# Fitting a helix to a strand surface of a UPF0235 protein

How can a helix grip a surface that mixes aromatic rings, polar groups and charges of both signs? It must cover the rings without stranding polar atoms that previously bonded to water. This is the problem posed by UPF0235 protein HUU48_05715, from a Flavobacteriales bacterium.

Target sequence: MILHIEVKPNAKRNEIIYLGENTLKLKIRVPATEGKANQAIVEFLSEVFNTSKSKVEILKGTTSTYKKIKIDLNEAHINEVLEKYK

Starting minibinder, 91 residues: SHNKFLGPAGRAEARLERRAQHALDQADFLIDILEEKIHKLSPEERRKLEEIKAFTQAGLSGEAKKFYTNEEILEFSRRNVRILKRIKRNN

Predicted structure:
Amino acid sequence: MILHIEVKPNAKRNEIIYLGENTLKLKIRVPATEGKANQAIVEFLSEVFNTSKSKVEILKGTTSTYKKIKIDLNEAHINEVLEKYK
Amino acid sequence: SHNKFLGPAGRAEARLERRAQHALDQADFLIDILEEKIHKLSPEERRKLEEIKAFTQAGLSGEAKKFYTNEEILEFSRRNVRILKRIKRNN
Repeated sequence: MILHIEVKPNAKRNEIIYLGENTLKLKIRVPATEGKANQAIVEFLSEVFNTSKSKVEILKGTTSTYKKIKIDLNEAHINEVLEKYK
Repeated sequence: SHNKFLGPAGRAEARLERRAQHALDQADFLIDILEEKIHKLSPEERRKLEEIKAFTQAGLSGEAKKFYTNEEILEFSRRNVRILKRIKRNN
């Protein structure tokens, strides 16, 4: 399942705000340095969806705050998790 | 600043380029979202989306720099972001 993610770095805590329509705002505690932010995003999302990091893939926007991310899990499971963050 | 090899004009141009890139990335993000629900867009909105997509792709590839300054690319991309946001709200 594909998610559209706007990343807000330098947050106090990692946080997800689900906006509906496979779109979310992702607040990340780390600075917006290319490697650190992406690693933190993949790690945080794997924890949120209770899956491995290998199931979380940045398809587009590696160097951008606007990212397209694949979560290789059942859509019903992903949607159930995301609805908790509305 | 850590850009000691660039003068003030060079640093200002680098800042404009980064701002232009950010606006292009935001437009591209919105285009991807709207393409997933293209069936909900009017014919006029679809034509506008295709026009904006063509400019955004030229900006992301670097081809737009052959015809436009970074300041112009930033200005056009910000306008395009506003248009895309309006289309998204309407649908």

The binder's first helix lies across the target's strand residues His4, Ile5, Lys60 and Tyr66, and reaches its loop residues Glu21 and Ser64. Each mutant alters the working design, the best one up to that point, and every substitution is in the binder. All structures and binding changes here are a computational model's predictions, not observations.

## 1. D28E/F29Y

What does D28E/F29Y do to predicted binding?

Result: The calculation has no clear preference, so the starting design stays. Binder Glu28 keeps the aspartate's salt bridge to target Lys60, and Tyr29 covers target His4, Ile5 and Tyr66 as phenylalanine did. A longer acid and an added hydroxyl seem tolerable together.

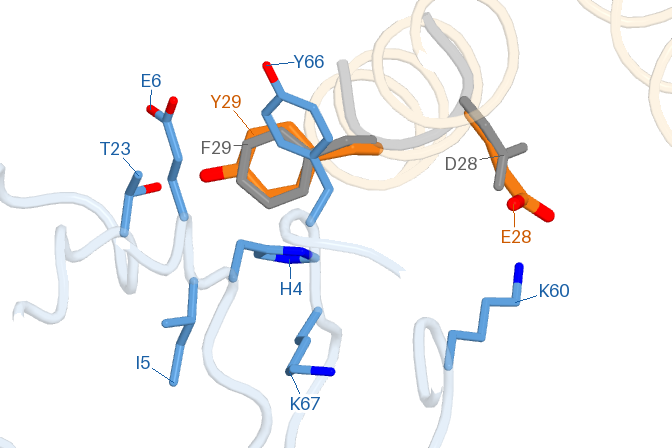
D28E/F29Y, with old side chains gray, new ones orange and target residues, including His4, Lys60 and Tyr66, blue. Only one of the repeated predictions is pictured each time, with dashes for its possible hydrogen bonds; the description keeps to bonds found in a majority of the models.

## 2. Q26F/D32Q

How does Q26F/D32Q fare?

Result: It is strongly disfavored by the calculation, which cannot place the binder reliably. Binder Gln26 had hydrogen-bonded to target Tyr66, and Asp32 had paired with target Lys60. Phenylalanine cannot supply that bond and glutamine lacks the charge; either loss could matter.

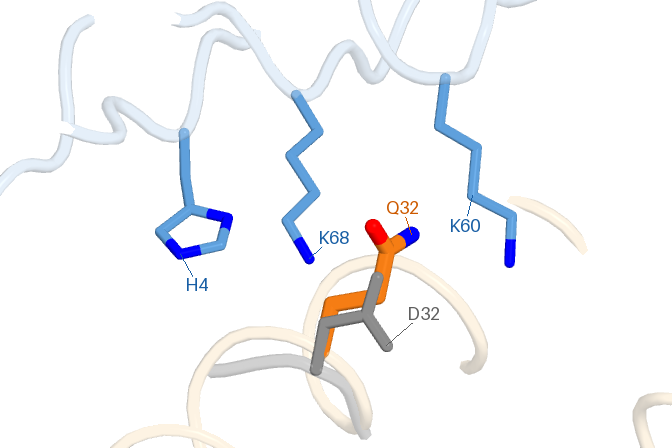
D32Q with target His4, Lys60 and Lys68.

## 3. F29I/D32G

What follows from F29I/D32G?

Result: The calculation disfavors it heavily and finds no dependable pose. Isoleucine replaces the ring lying against target His4, Ile5 and Tyr66. Glycine removes the acid facing target Lys60 and may also loosen the helix.

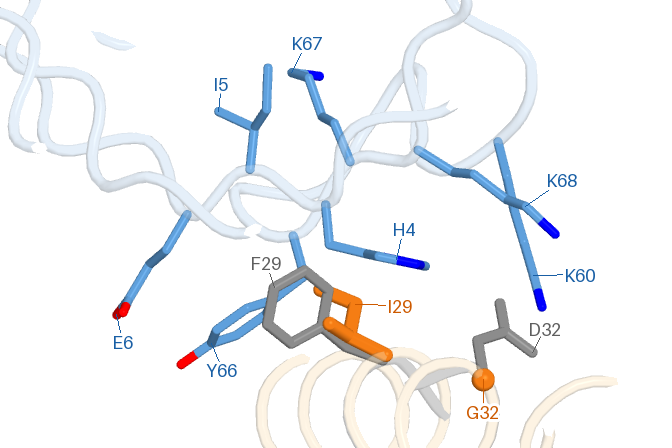
F29I/D32G laid onto the earlier design's pose, with target residues including His4, Lys60 and Tyr66.

## 4. F29W/I31V

How is F29W/I31V judged?

Result: It is favored by the calculation and becomes the working design. Binder Trp29 keeps phenylalanine's contacts, extends to target Glu6 and Thr23, and hydrogen-bonds to the backbone of target Lys67. Position 31 has no steady target contact before or after, so the broad indole with its NH donor is the likelier cause, though it is not tested alone.

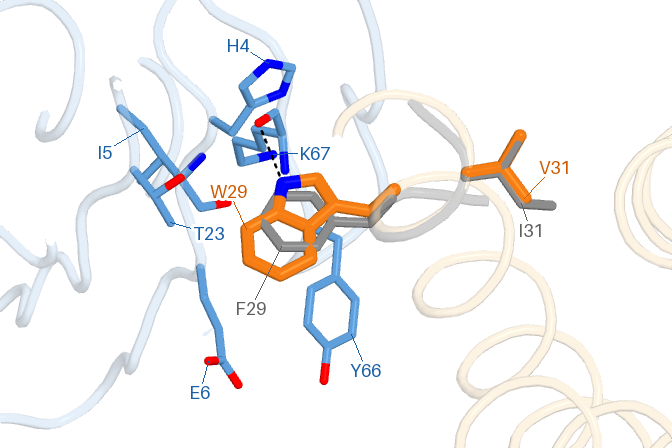
F29W/I31V with target His4, Ile5, Glu6, Thr23, Tyr66 and Lys67.

## 5. D25Y/Q26M

What is the effect of D25Y/Q26M?

Result: This mutant is disfavored. Binder Tyr25 still rests against target Ser64, and Met26 against target Tyr66, but the hydrogen bonds that aspartate and glutamine made to those residues disappear. Contact alone apparently does not replace polar pairing at these hydroxyl-bearing residues.

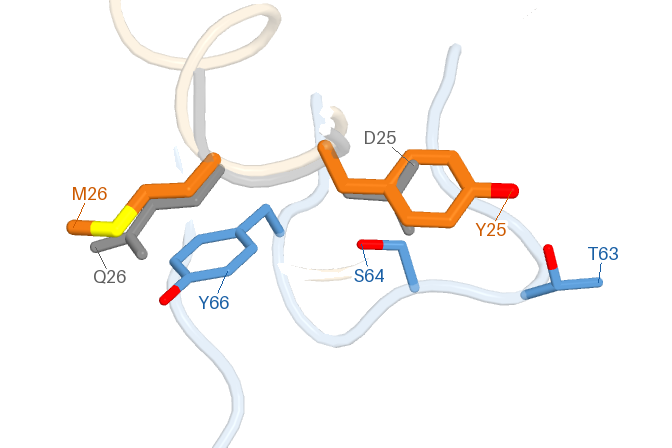
D25Y/Q26M with target Thr63, Ser64 and Tyr66.

## 6. Q26M/I33S

Where does Q26M/I33S leave predicted binding?

Result: It is sharply disfavored, and the binder's placement becomes uncertain. Methionine again cannot reproduce the bond to target Tyr66, while serine shrinks the side chain covering target His4. Mutant 5 held its pose with Met26, which casts suspicion on losing binder Ile33.

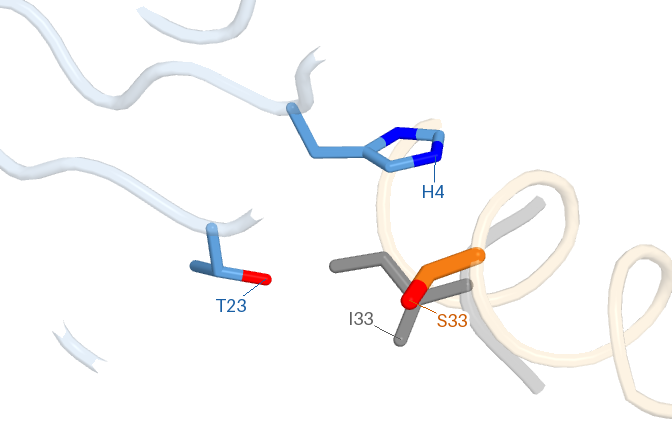
I33S with target His4 and Thr23.

## 7. I33L/E36Q

What happens with I33L/E36Q?

Result: The calculation strongly disfavors the pair. Binder Leu33 still meets target His4, but Gln36 loses glutamate's hydrogen bond to that ring and only grazes it and target Asn22. Binder Asp32 also gives up target Lys60 and leans against target Lys68. Even conservative substitutions here seem to disturb neighboring interactions.

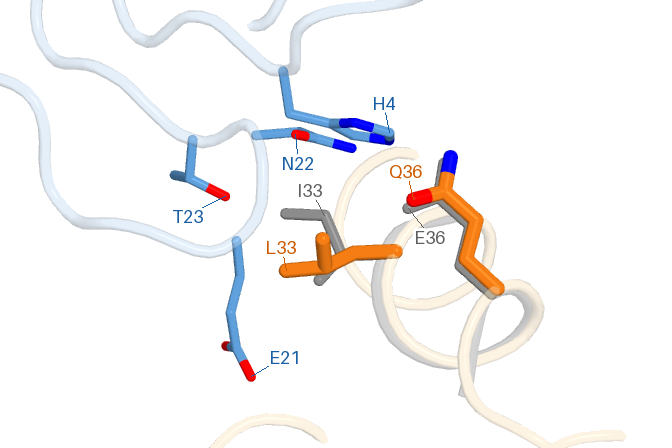
I33L/E36Q with target His4, Glu21, Asn22 and Thr23.

## 8. I33Q/E36K

How does the calculation treat I33Q/E36K?

Result: It is disfavored by a wide margin. Both new side chains touch target His4, but the hydrogen bond from position 36 is gone. Binder Asp32 now bonds to that histidine and contacts target Lys68, abandoning target Lys60. The rearrangement apparently fails to compensate.

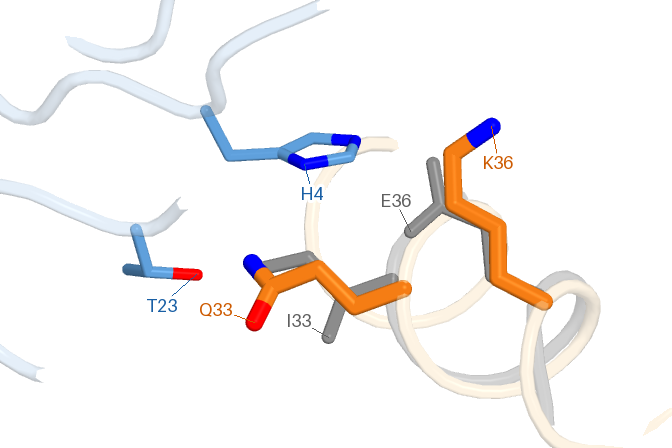
I33Q/E36K with target His4 and Thr23.

## 9. H22I/D32S

What comes of H22I/D32S?

Result: This mutant is heavily disfavored, with no trustworthy bound arrangement. Binder His22 had rested against target Tyr66, and serine cannot restore Asp32's salt bridge to target Lys60. As in mutants 2 and 3, removing that acid accompanies loss of the pose, though always alongside another substitution.

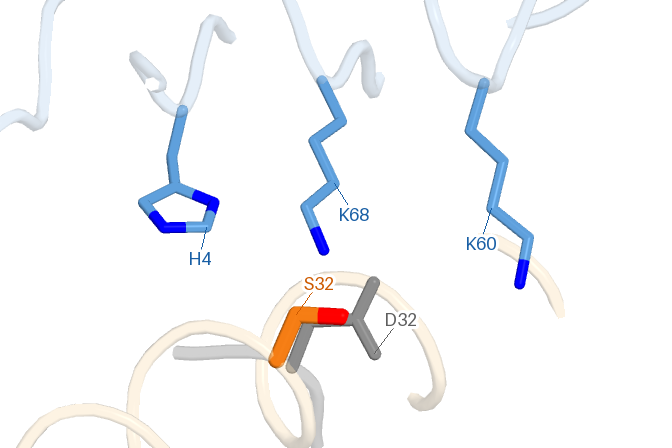
D32S with target His4, Lys60 and Lys68.

## 10. A12K/H22D

How does A12K/H22D compare with the working design?

Result: It is neither favored nor disfavored, and is not carried forward. Binder position 12, in the first helix, stays clear of the target, while Asp22 keeps little of histidine's contact with target Tyr66. That contact appears dispensable, pointing further toward Asp32 in mutant 9.

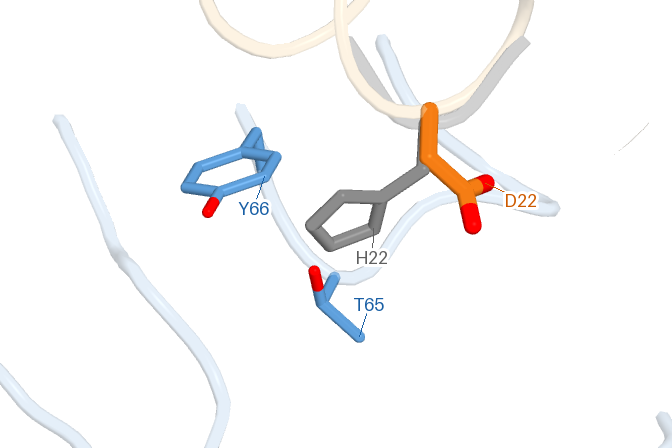
H22D with target Thr65 and Tyr66.

## 11. E71K/F76M

What does E71K/F76M change?

Result: The calculation favors it, and both substitutions join the working design. They lie in the binder's fourth helix, without steady target contact before or after. Binder His22 gains a hydrogen bond to target Thr65, perhaps through an indirect shift, but the contacts do not really explain the improvement.

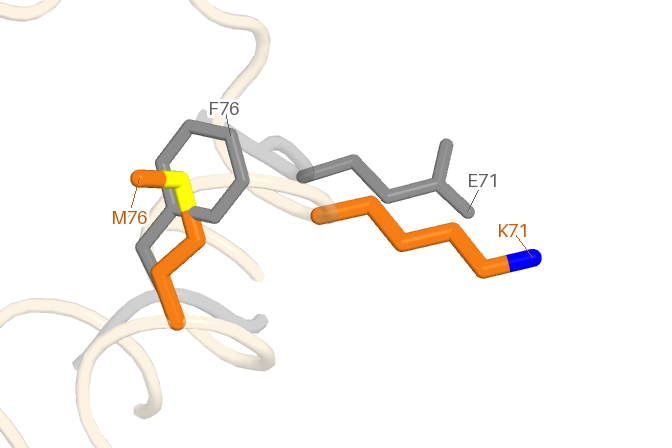
E71K/F76M, with no target residue near enough to be drawn.

## 12. K4A/K40R

What is predicted for K4A/K40R?

Result: It is favored and becomes the working design. Binder position 4, in a loop, stays off the target. In the first helix, Arg40 forms a salt bridge to target Glu21 that Lys40 did not, while binder Lys88 loses its own bridge to that acid. Binder Glu36 adds a hydrogen bond to target Asn22. Arginine's longer reach plausibly helps, although the substitutions are not separated.

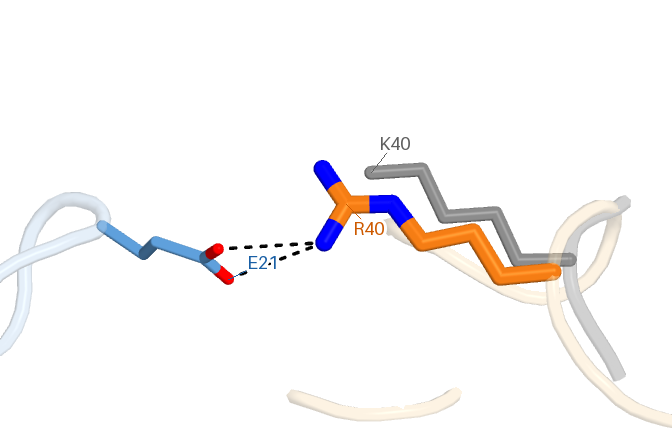
K40R with target Glu21.

## 13. D25G/K37E

How does D25G/K37E turn out?

Result: Here the calculation is strongly unfavorable. Binder Gly25 loses the hydrogen bond to target Ser64 and only brushes it and target Tyr66. Binder Glu37 puts a negative charge beside target Glu21, probably turning attraction into repulsion. Binder Lys88 regains its bridge to that acid, but Glu36 loses its bond to target Asn22.

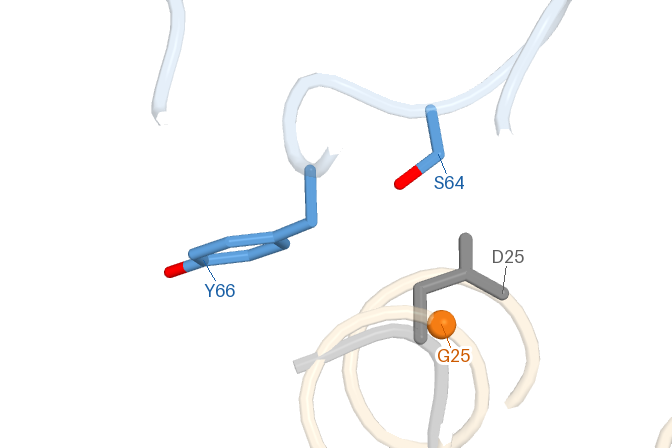
D25G with target Ser64 and Tyr66.

## 14. I33T/E36T

What is the verdict on I33T/E36T?

Result: It is markedly disfavored, and no convincing pose emerges. Both original side chains lay against target His4, with binder Glu36 hydrogen-bonding to it and to target Asn22. Threonine offers less nonpolar surface than isoleucine and is probably too short to replace glutamate.

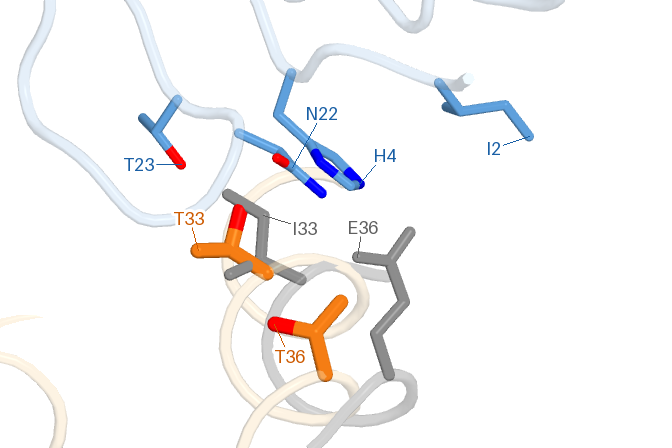
I33T/E36T with target Ile2, His4, Asn22 and Thr23.

## 15. E36L/R40L

What effect does E36L/R40L have?

Result: The calculation disfavors it strongly. Binder Leu36 scarcely reaches target His4 and cannot hydrogen-bond to it or target Asn22. Binder Leu40 loses the salt bridge to target Glu21 and holds no lasting contact. Nonpolar side chains seem poorly matched to this polar patch.

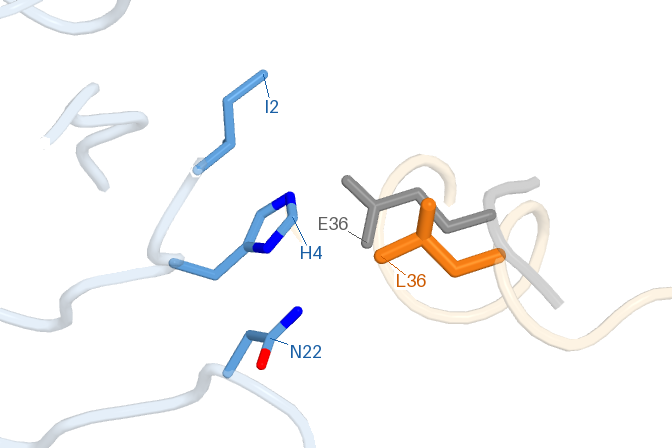
E36L with target Ile2, His4 and Asn22.

## 16. D25N/W29L

How does D25N/W29L do?

Result: It is disfavored by a large margin, leaving the pose unresolved. Asparagine removes the charge from the binder's partner for target Ser64. Leucine lacks tryptophan's broad face and its donor for the target Lys67 backbone, which is probably the greater loss.

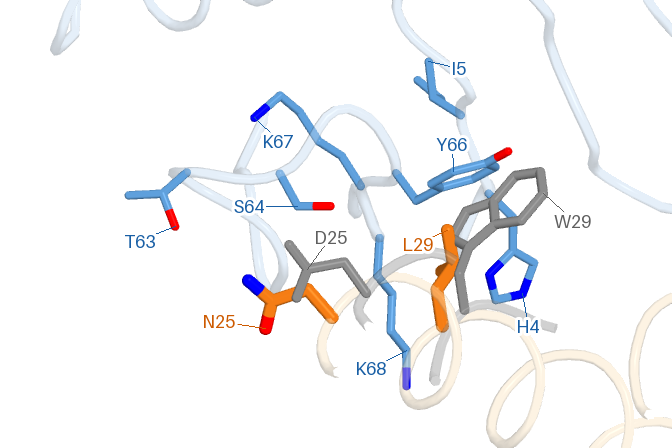
D25N/W29L with target residues including His4, Ser64, Tyr66 and Lys67.

## The resulting design

The best design is mutant 12, which accumulates K4A/F29W/I31V/K40R/E71K/F76M. The calculation favors it strongly over the start and models its interface with confidence.

Final sequence: SHNAFLGPAGRAEARLERRAQHALDQADWLVDILEEKIHRLSPEERRKLEEIKAFTQAGLSGEAKKFYTNKEILEMSRRNVRILKRIKRNN

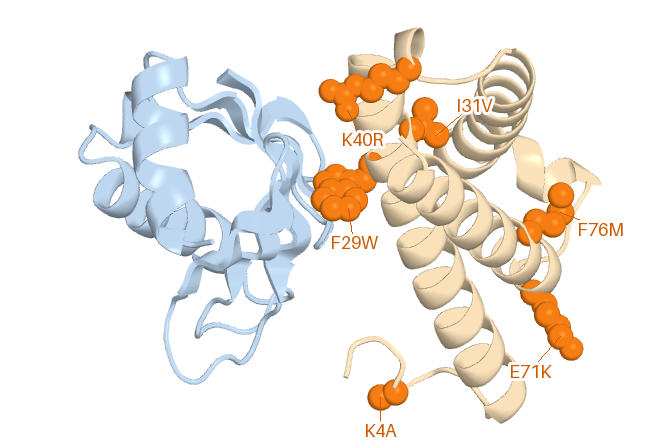
The final complex, with the target pale blue, the binder pale orange and side chains that differ from the start shown as orange spheres.

## What this target wants

The predictions favor a helix with an aromatic center and specific polar partners around it, although paired substitutions leave each residue's share uncertain. At binder position 29 they favor tryptophan, which spans the target's strands around His4 and Tyr66 and bonds to its Lys67 backbone. Beside it, binder Ile33 and Glu36 supply nonpolar cover and hydrogen bonding for target His4.

Binder Asp25 and Gln26 provide hydrogen bonds to target Ser64 and Tyr66. Target Lys60 is best met by acids, Asp32 plus aspartate or glutamate at 28, and target Glu21 by bases, Lys37 and Arg40. Binder position 22 appears more forgiving.

The predictions argue against aliphatic residues at 29, removing the acid at 32, replacing the 33/36 pair, trading hydrogen bonds for bulk at 25 and 26, and placing an acid beside target Glu21.